The target is the copper amine oxidase-like N-terminal domain-containing protein from Lentisphaera.

Target sequence: MRKNILIFALLSALSFSCINTPANLKNEEGQYVARNGKVIVHLDKQATDLFYPSLKYLADDLGAQITYSSKTKLAMQGKLDKGYEVSIELEQKLKSVCEVRVYSSRHKKPNDILSNQVISELLPLLQ

Starting nanobody, numbered sequentially along the chain: QVQLVESGGGLVQTGDSLRLSCAASGRTSSINSMGWFRQAPGKERELVAAISRSGRFTYYADFAKGRFTISRDNAKNMLYLRMSSLKPEDTAVYYCAASRSGFLFQTEEDVDYWGQGTQVTVSS

Predicted starting complex, target first:
Amino acid sequence: MRKNILIFALLSALSFSCINTPANLKNEEGQYVARNGKVIVHLDKQATDLFYPSLKYLADDLGAQITYSSKTKLAMQGKLDKGYEVSIELEQKLKSVCEVRVYSSRHKKPNDILSNQVISELLPLLQ
Amino acid sequence: QVQLVESGGGLVQTGDSLRLSCAASGRTSSINSMGWFRQAPGKERELVAAISRSGRFTYYADFAKGRFTISRDNAKNMLYLRMSSLKPEDTAVYYCAASRSGFLFQTEEDVDYWGQGTQVTVSS
Repeated sequence: MRKNILIFALLSALSFSCINTPANLKNEEGQYVARNGKVIVHLDKQATDLFYPSLKYLADDLGAQITYSSKTKLAMQGKLDKGYEVSIELEQKLKSVCEVRVYSSRHKKPNDILSNQVISELLPLLQ
Repeated sequence: QVQLVESGGGLVQTGDSLRLSCAASGRTSSINSMGWFRQAPGKERELVAAISRSGRFTYYADFAKGRFTISRDNAKNMLYLRMSSLKPEDTAVYYCAASRSGFLFQTEEDVDYWGQGTQVTVSS
């Protein structure tokens, strides 16, 4: 059974380092790489400060129709043409560490390309 | 209604550079992402490169990386493709493409507006 939990368990046996978190893999060009439609990054930010900038990106820059947003849950979802959908979740993991999770799909199947685009365009707007 | 018109194609030799242009007209405010596709004889039309409305995000097919550069000028409603180190395998009709959505193209089905195409021929 392959789950992100099993991957993290194997990595924890090797080190207490957070450097090799599978969800934060970068390619040789330093770009984040989505897996199964999902990319996860950590920022030295407060999650509550990132909610509206993320929502604005999704609506204005990506041009999505917002189908869900909750400031309490720090989550949002948008629909695009051609069966594309994007979800963004924000979570305060530590006092100074916000986790940003992007998931994208096309026709209900995971879509790495869109998630890579979203994270590449979103992160500069959040810093 | 959006119209896309390519220019800059032609016959060149292996190793040459060429710059394609695409002029958008009509309801250009509805244009978001743009890109280039190409179709060689007997082959499926394939994505070459795509660019976001802001120009901050680009995508290149593997064969184009390091050789081709996509750019756009939104004030002039122009899309460009600079092609360098051209090879005979780059011989194709090149199509300008645009979408009303901000996602970058992954397939032909993502395109809302097509140009008529411009021929690029690279001789040995």

All structures, and the effect of every edit, are inferred from computation rather than measured.

## Candidate 1: S52F

The binder's Ser52, in CDR2, hydrogen bonds to the target's Glu121. In the modelled complex, the S52F variant binds less favorably than the starting design, so serine stays. The ring rests against Glu121 but cannot replace the hydrogen bond. Several contacts elsewhere also shift, suggesting that its bulk disturbs the fit.

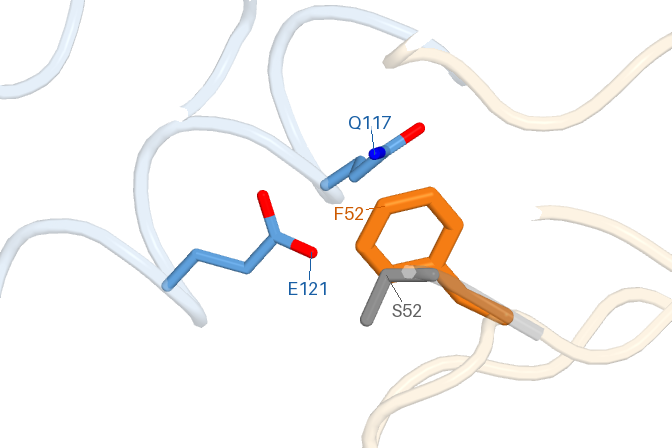
S52F, with the old side chain gray, the new one orange, and target residues Gln117 and Glu121 blue. Each close-up shows one of several predicted models, with close polar atoms joined by dashes; the discussion ignores those that don't recur across predictions.

## Candidate 2: G102R

Gly102, in the binder's CDR3, makes backbone hydrogen bonds to target Leu62 and Gln117. The G102R variant is expected to bind far more strongly and becomes the best design so far. Arginine keeps the Gln117 bond, lies against Leu62 and hydrogen bonds to the backbone of target Asp60 and Asp61. It probably fills space that glycine leaves empty.

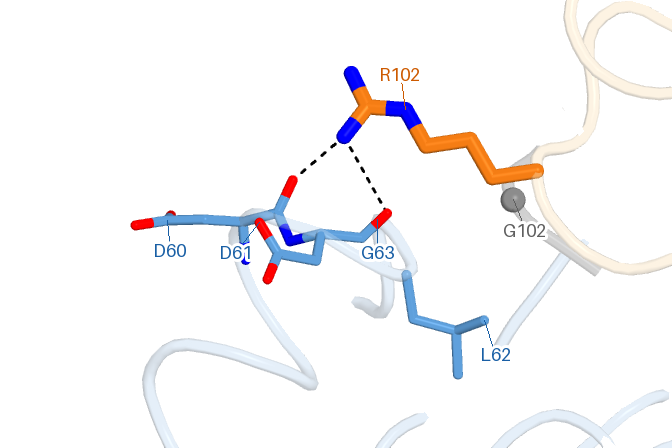
G102R beside target Asp60, Asp61 and Leu62.

## Candidate 3: R102M

The binder's Arg102 now touches target Asp60, Asp61, Leu62 and Gln117. When R102M is introduced, predicted binding is about the same, and arginine stays. Methionine retains only the Leu62 and Gln117 contacts, which suggests that covering Leu62 matters more than arginine's charge or extra hydrogen bonds.

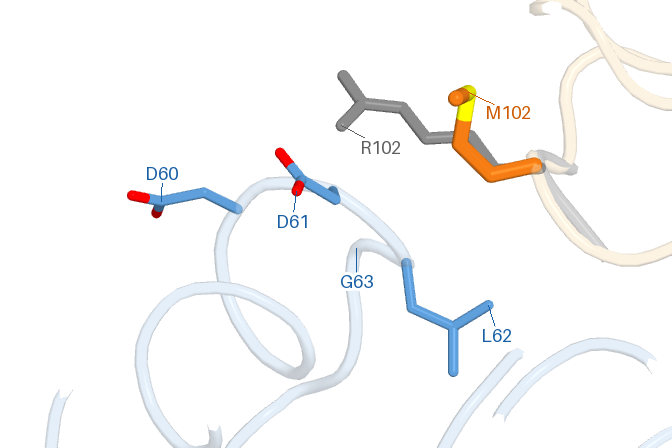
R102M near target Asp60, Asp61 and Leu62.

## Candidate 4: F103L

In CDR3, Phe103 sits against the target's Leu80, Asp81 and Tyr84. Given F103L, the binder is predicted to bind far worse, and the edit is dropped. Leucine touches target Leu62, Leu80 and Tyr84, while binder Arg102 loses its packing against Leu62. A branched side chain seems a poor substitute for a flat ring here.

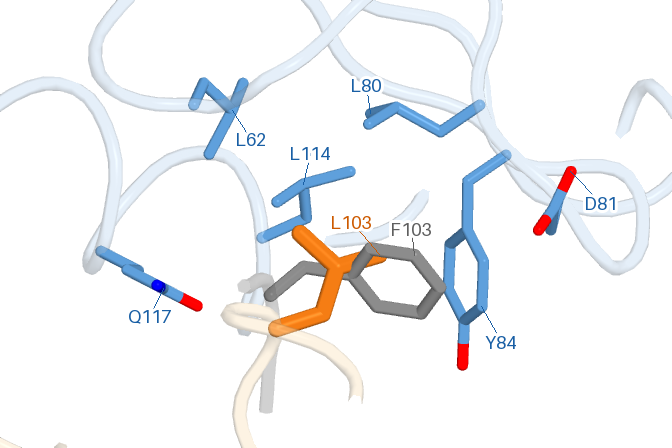
F103L among target Leu62, Leu80, Asp81 and Tyr84.

## Candidate 5: F103R

F103R puts a positive charge where the binder's ring meets target Leu80, Asp81 and Tyr84. The computed verdict is a loss, so phenylalanine remains. Arginine forms a salt bridge with Asp81 and still touches Tyr84, but leaves Leu80, and binder Asp112 loses its bridge to target Lys82. The new charge pair apparently cannot repay those losses.

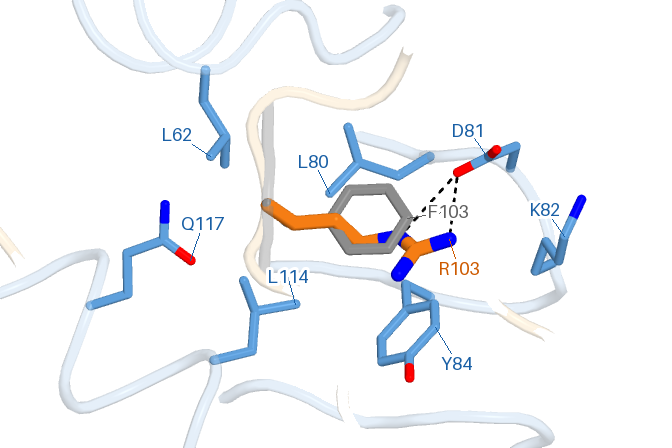
F103R with target Leu80, Asp81, Lys82 and Tyr84.

## Candidate 6: R102W

Binder Arg102 lies along target Leu62 and reaches the backbone of Asp60 and Asp61. Against this target, R102W makes for a far worse predicted binder and is discarded. Tryptophan keeps the same Leu62 and Gln117 target contacts as methionine, so these do not explain the drop. Its large, rigid ring may be harder to accommodate.

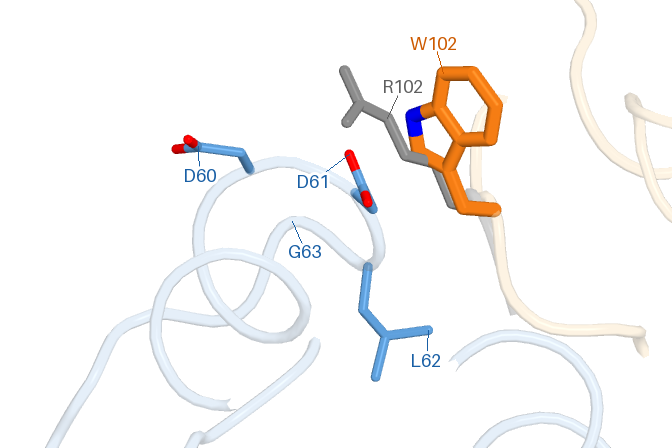
R102W beside target residues Asp60 through Gly63.

## Candidate 7: F103Y

F103Y adds a hydroxyl to the binder ring that contacts target Leu80, Asp81 and Tyr84. In the modelled complex, this variant binds about as favorably as the best design so far, which keeps Phe103. Tyrosine preserves all three contacts and adds a hydrogen bond to Asp81. That bond may only offset the cost of taking both polar groups away from water.

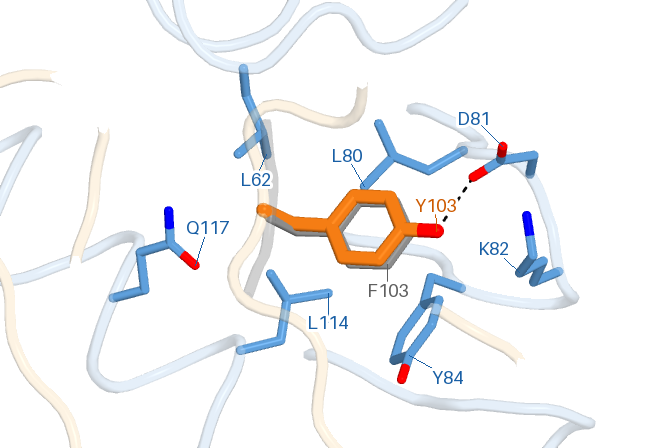
F103Y among target Leu80, Asp81 and Tyr84.

## Candidate 8: D112A

The binder's Asp112, in CDR3, forms a salt bridge with target Lys82. The D112A variant is expected to show weaker binding and is not kept. Alanine makes no lasting target contact, and binder Asp110 stops packing against Lys82. The bridge may both attract the lysine and hold it in position.

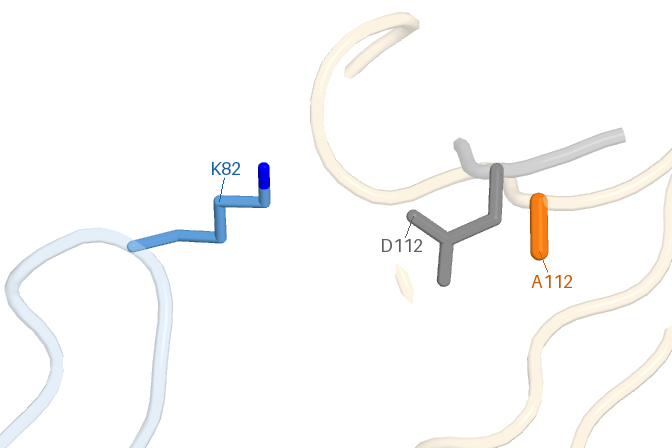
D112A opposite target Lys82.

## Candidate 9: F57K

Phe57, in CDR2, rests on a target helix at Asn116 and Gln117. When F57K is introduced, the predicted complex is far weaker, so Phe57 stays. Lysine only grazes target Ser120 and Glu121 and forms no salt bridge. This helical surface appears to suit a broad ring better than a flexible, charged chain.

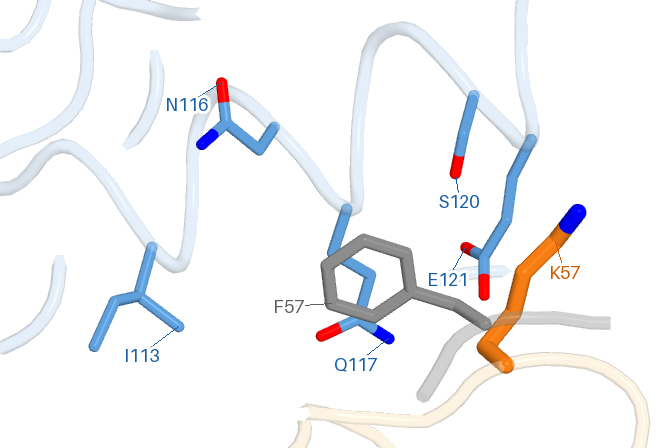
F57K near target Asn116, Gln117, Ser120 and Glu121.

## Candidate 10: E108P

Glu108, in the binder's CDR3, has no persistent contact with the target. With E108P, the binder is predicted to bind better, and this edit joins G102R in the best design so far. Proline makes no stable contact either, so contacts do not explain the gain. By restricting the backbone, it may favor the loop's bound shape, though removing the charge could also matter.

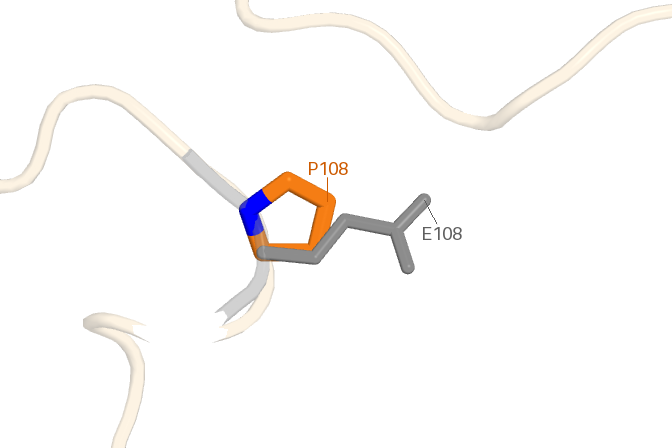
E108P, with no target residue close enough to draw.

## Candidate 11: L104Q

L104Q makes the binder's Leu104 polar, at a CDR3 position whose backbone hydrogen bonds to target Gln117. The computed verdict is a large loss, and leucine is retained. The backbone bond survives, but binder Phe57 loses contact with target Ser120. That small change hardly explains the result; leucine may help support the binding loops through hydrophobic packing.

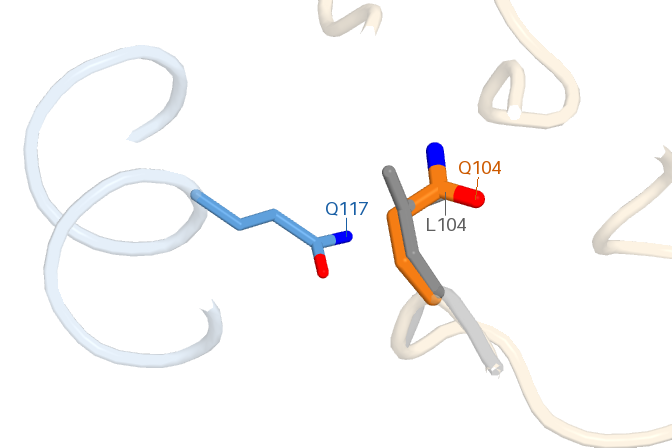
L104Q beside target Gln117.

## Candidate 12: S52D

In the best design so far, Ser52 only brushes target Gln117 and Glu121. S52D makes for a far worse binder in the prediction and is set aside. Aspartate brings a negative charge close to Glu121, and binder Arg102 loses its packing against target Leu62. Repulsion is the likely cause. Together with S52F, this suggests that the position suits something small and neutral.

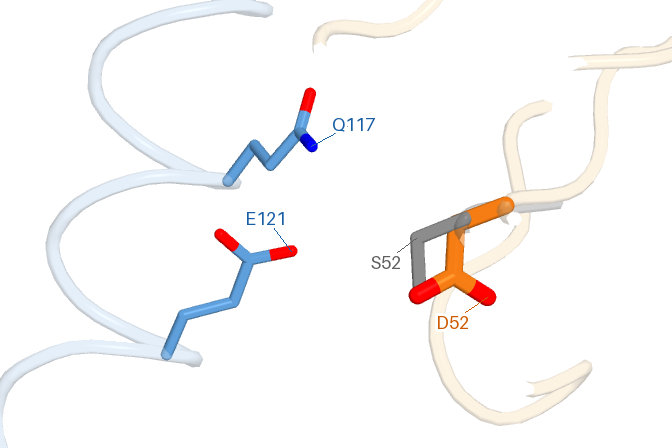
S52D facing target Gln117 and Glu121.

## Candidate 13: F103I

F103I replaces the binder ring lying against target Leu80, Asp81 and Tyr84 with a branched chain. The modelled variant binds less favorably than the best design so far and is not adopted. Isoleucine touches target Leu62, Leu80, Tyr84 and Leu114, but other binder residues lose contacts with target Asp60 and Lys82. As with leucine, hydrophobicity seems insufficient without the aromatic shape.

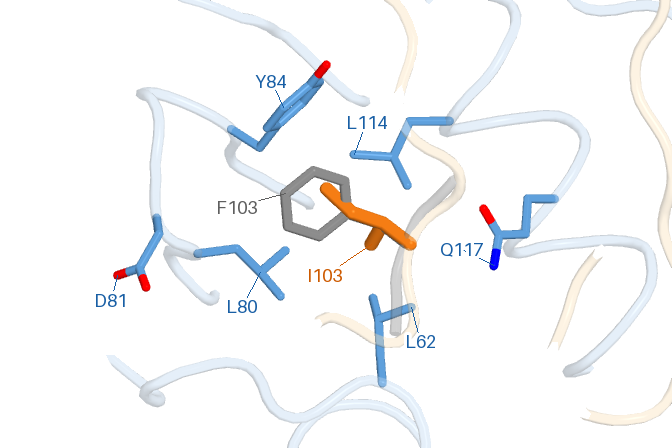
F103I among target Leu62, Leu80, Tyr84 and Leu114.

## Candidate 14: F105P

The binder's Phe105, in CDR3, makes no sustained target contact. The F105P variant is expected to bind more strongly and becomes the best design so far. Proline also has no steady partner on the target, leaving the gain unexplained by contacts. It may stiffen the loop in a shape that presents its neighbors well.

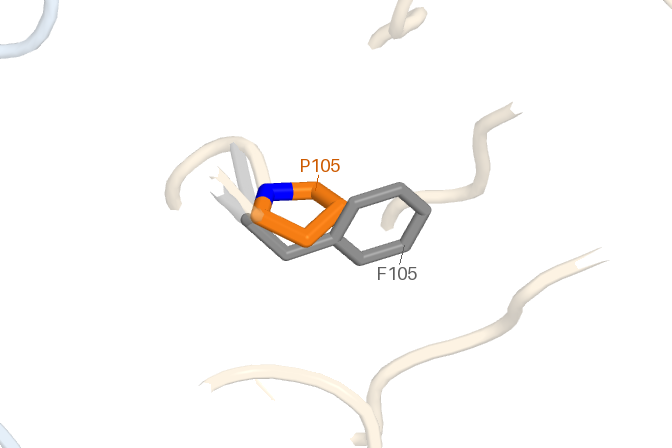
F105P, with no target residue near enough to show.

## Candidate 15: T107A

Thr107, in CDR3, hydrogen bonds to the target's Arg106. When T107A is introduced, predicted binding is essentially unchanged, and threonine stays. Alanine scarcely reaches Arg106, so the bond probably contributes little, perhaps because water can replace it.

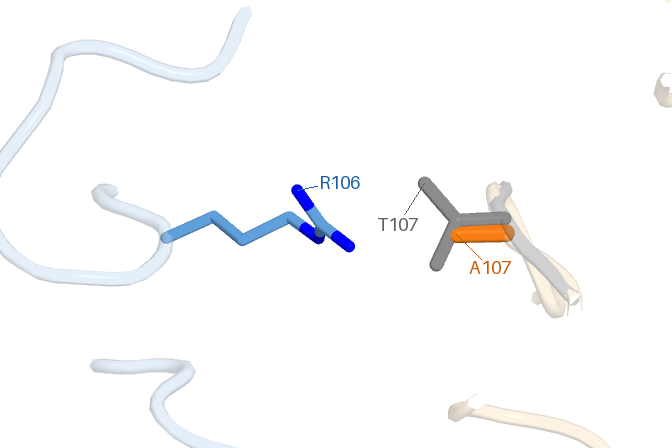
T107A next to target Arg106.

## Candidate 16: R102Q

Binder Arg102 covers target Leu62 and hydrogen bonds to Gln117 and the Asp61 backbone. Given R102Q, the binder is predicted to bind about as well, and arginine is kept. Glutamine loses the Asp61 bond but preserves the other two contacts. Like methionine, it suggests that a long, flexible side chain against Leu62 is enough.

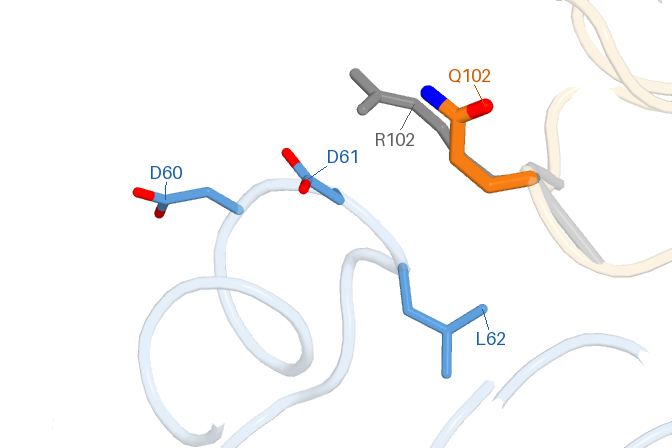
R102Q beside target Asp60, Asp61 and Leu62.

## What the predictions favor

The best design overall carries G102R, F105P and E108P. It is predicted to bind far better than the starting nanobody, with a confidently modelled interface.

Final sequence: QVQLVESGGGLVQTGDSLRLSCAASGRTSSINSMGWFRQAPGKERELVAAISRSGRFTYYADFAKGRFTISRDNAKNMLYLRMSSLKPEDTAVYYCAASRSRFLPQTPEDVDYWGQGTQVTVSS

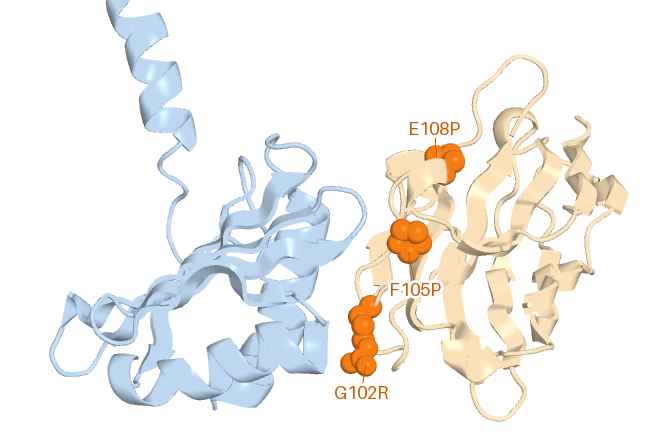
The final complex, with the target pale blue, the binder pale orange and the side chains changed by G102R, F105P and E108P as orange spheres.

CDR3 carries most of the interface. At binder position 102, the predictions favor a long, flexible side chain against target Leu62: arginine, methionine or glutamine, rather than glycine or tryptophan. At 103 they favor phenylalanine or tyrosine against target Leu80, Asp81 and Tyr84, over branched or charged replacements. They also favor keeping the binder's hydrophobic Leu104, pairing its Asp112 with target Lys82, and placing proline at 105 and 108, outside the direct contacts. Binder Tyr59, Gln106 and Asp110 touch the target too, but their preferences are untested.

In CDR2, the predictions favor the Phe57 ring over lysine on the target helix, and a small, neutral residue at 52, avoiding bulk or negative charge near target Glu121. Across the interface, they give little reason to add a hydrogen bond or salt bridge at the expense of well-fitted packing.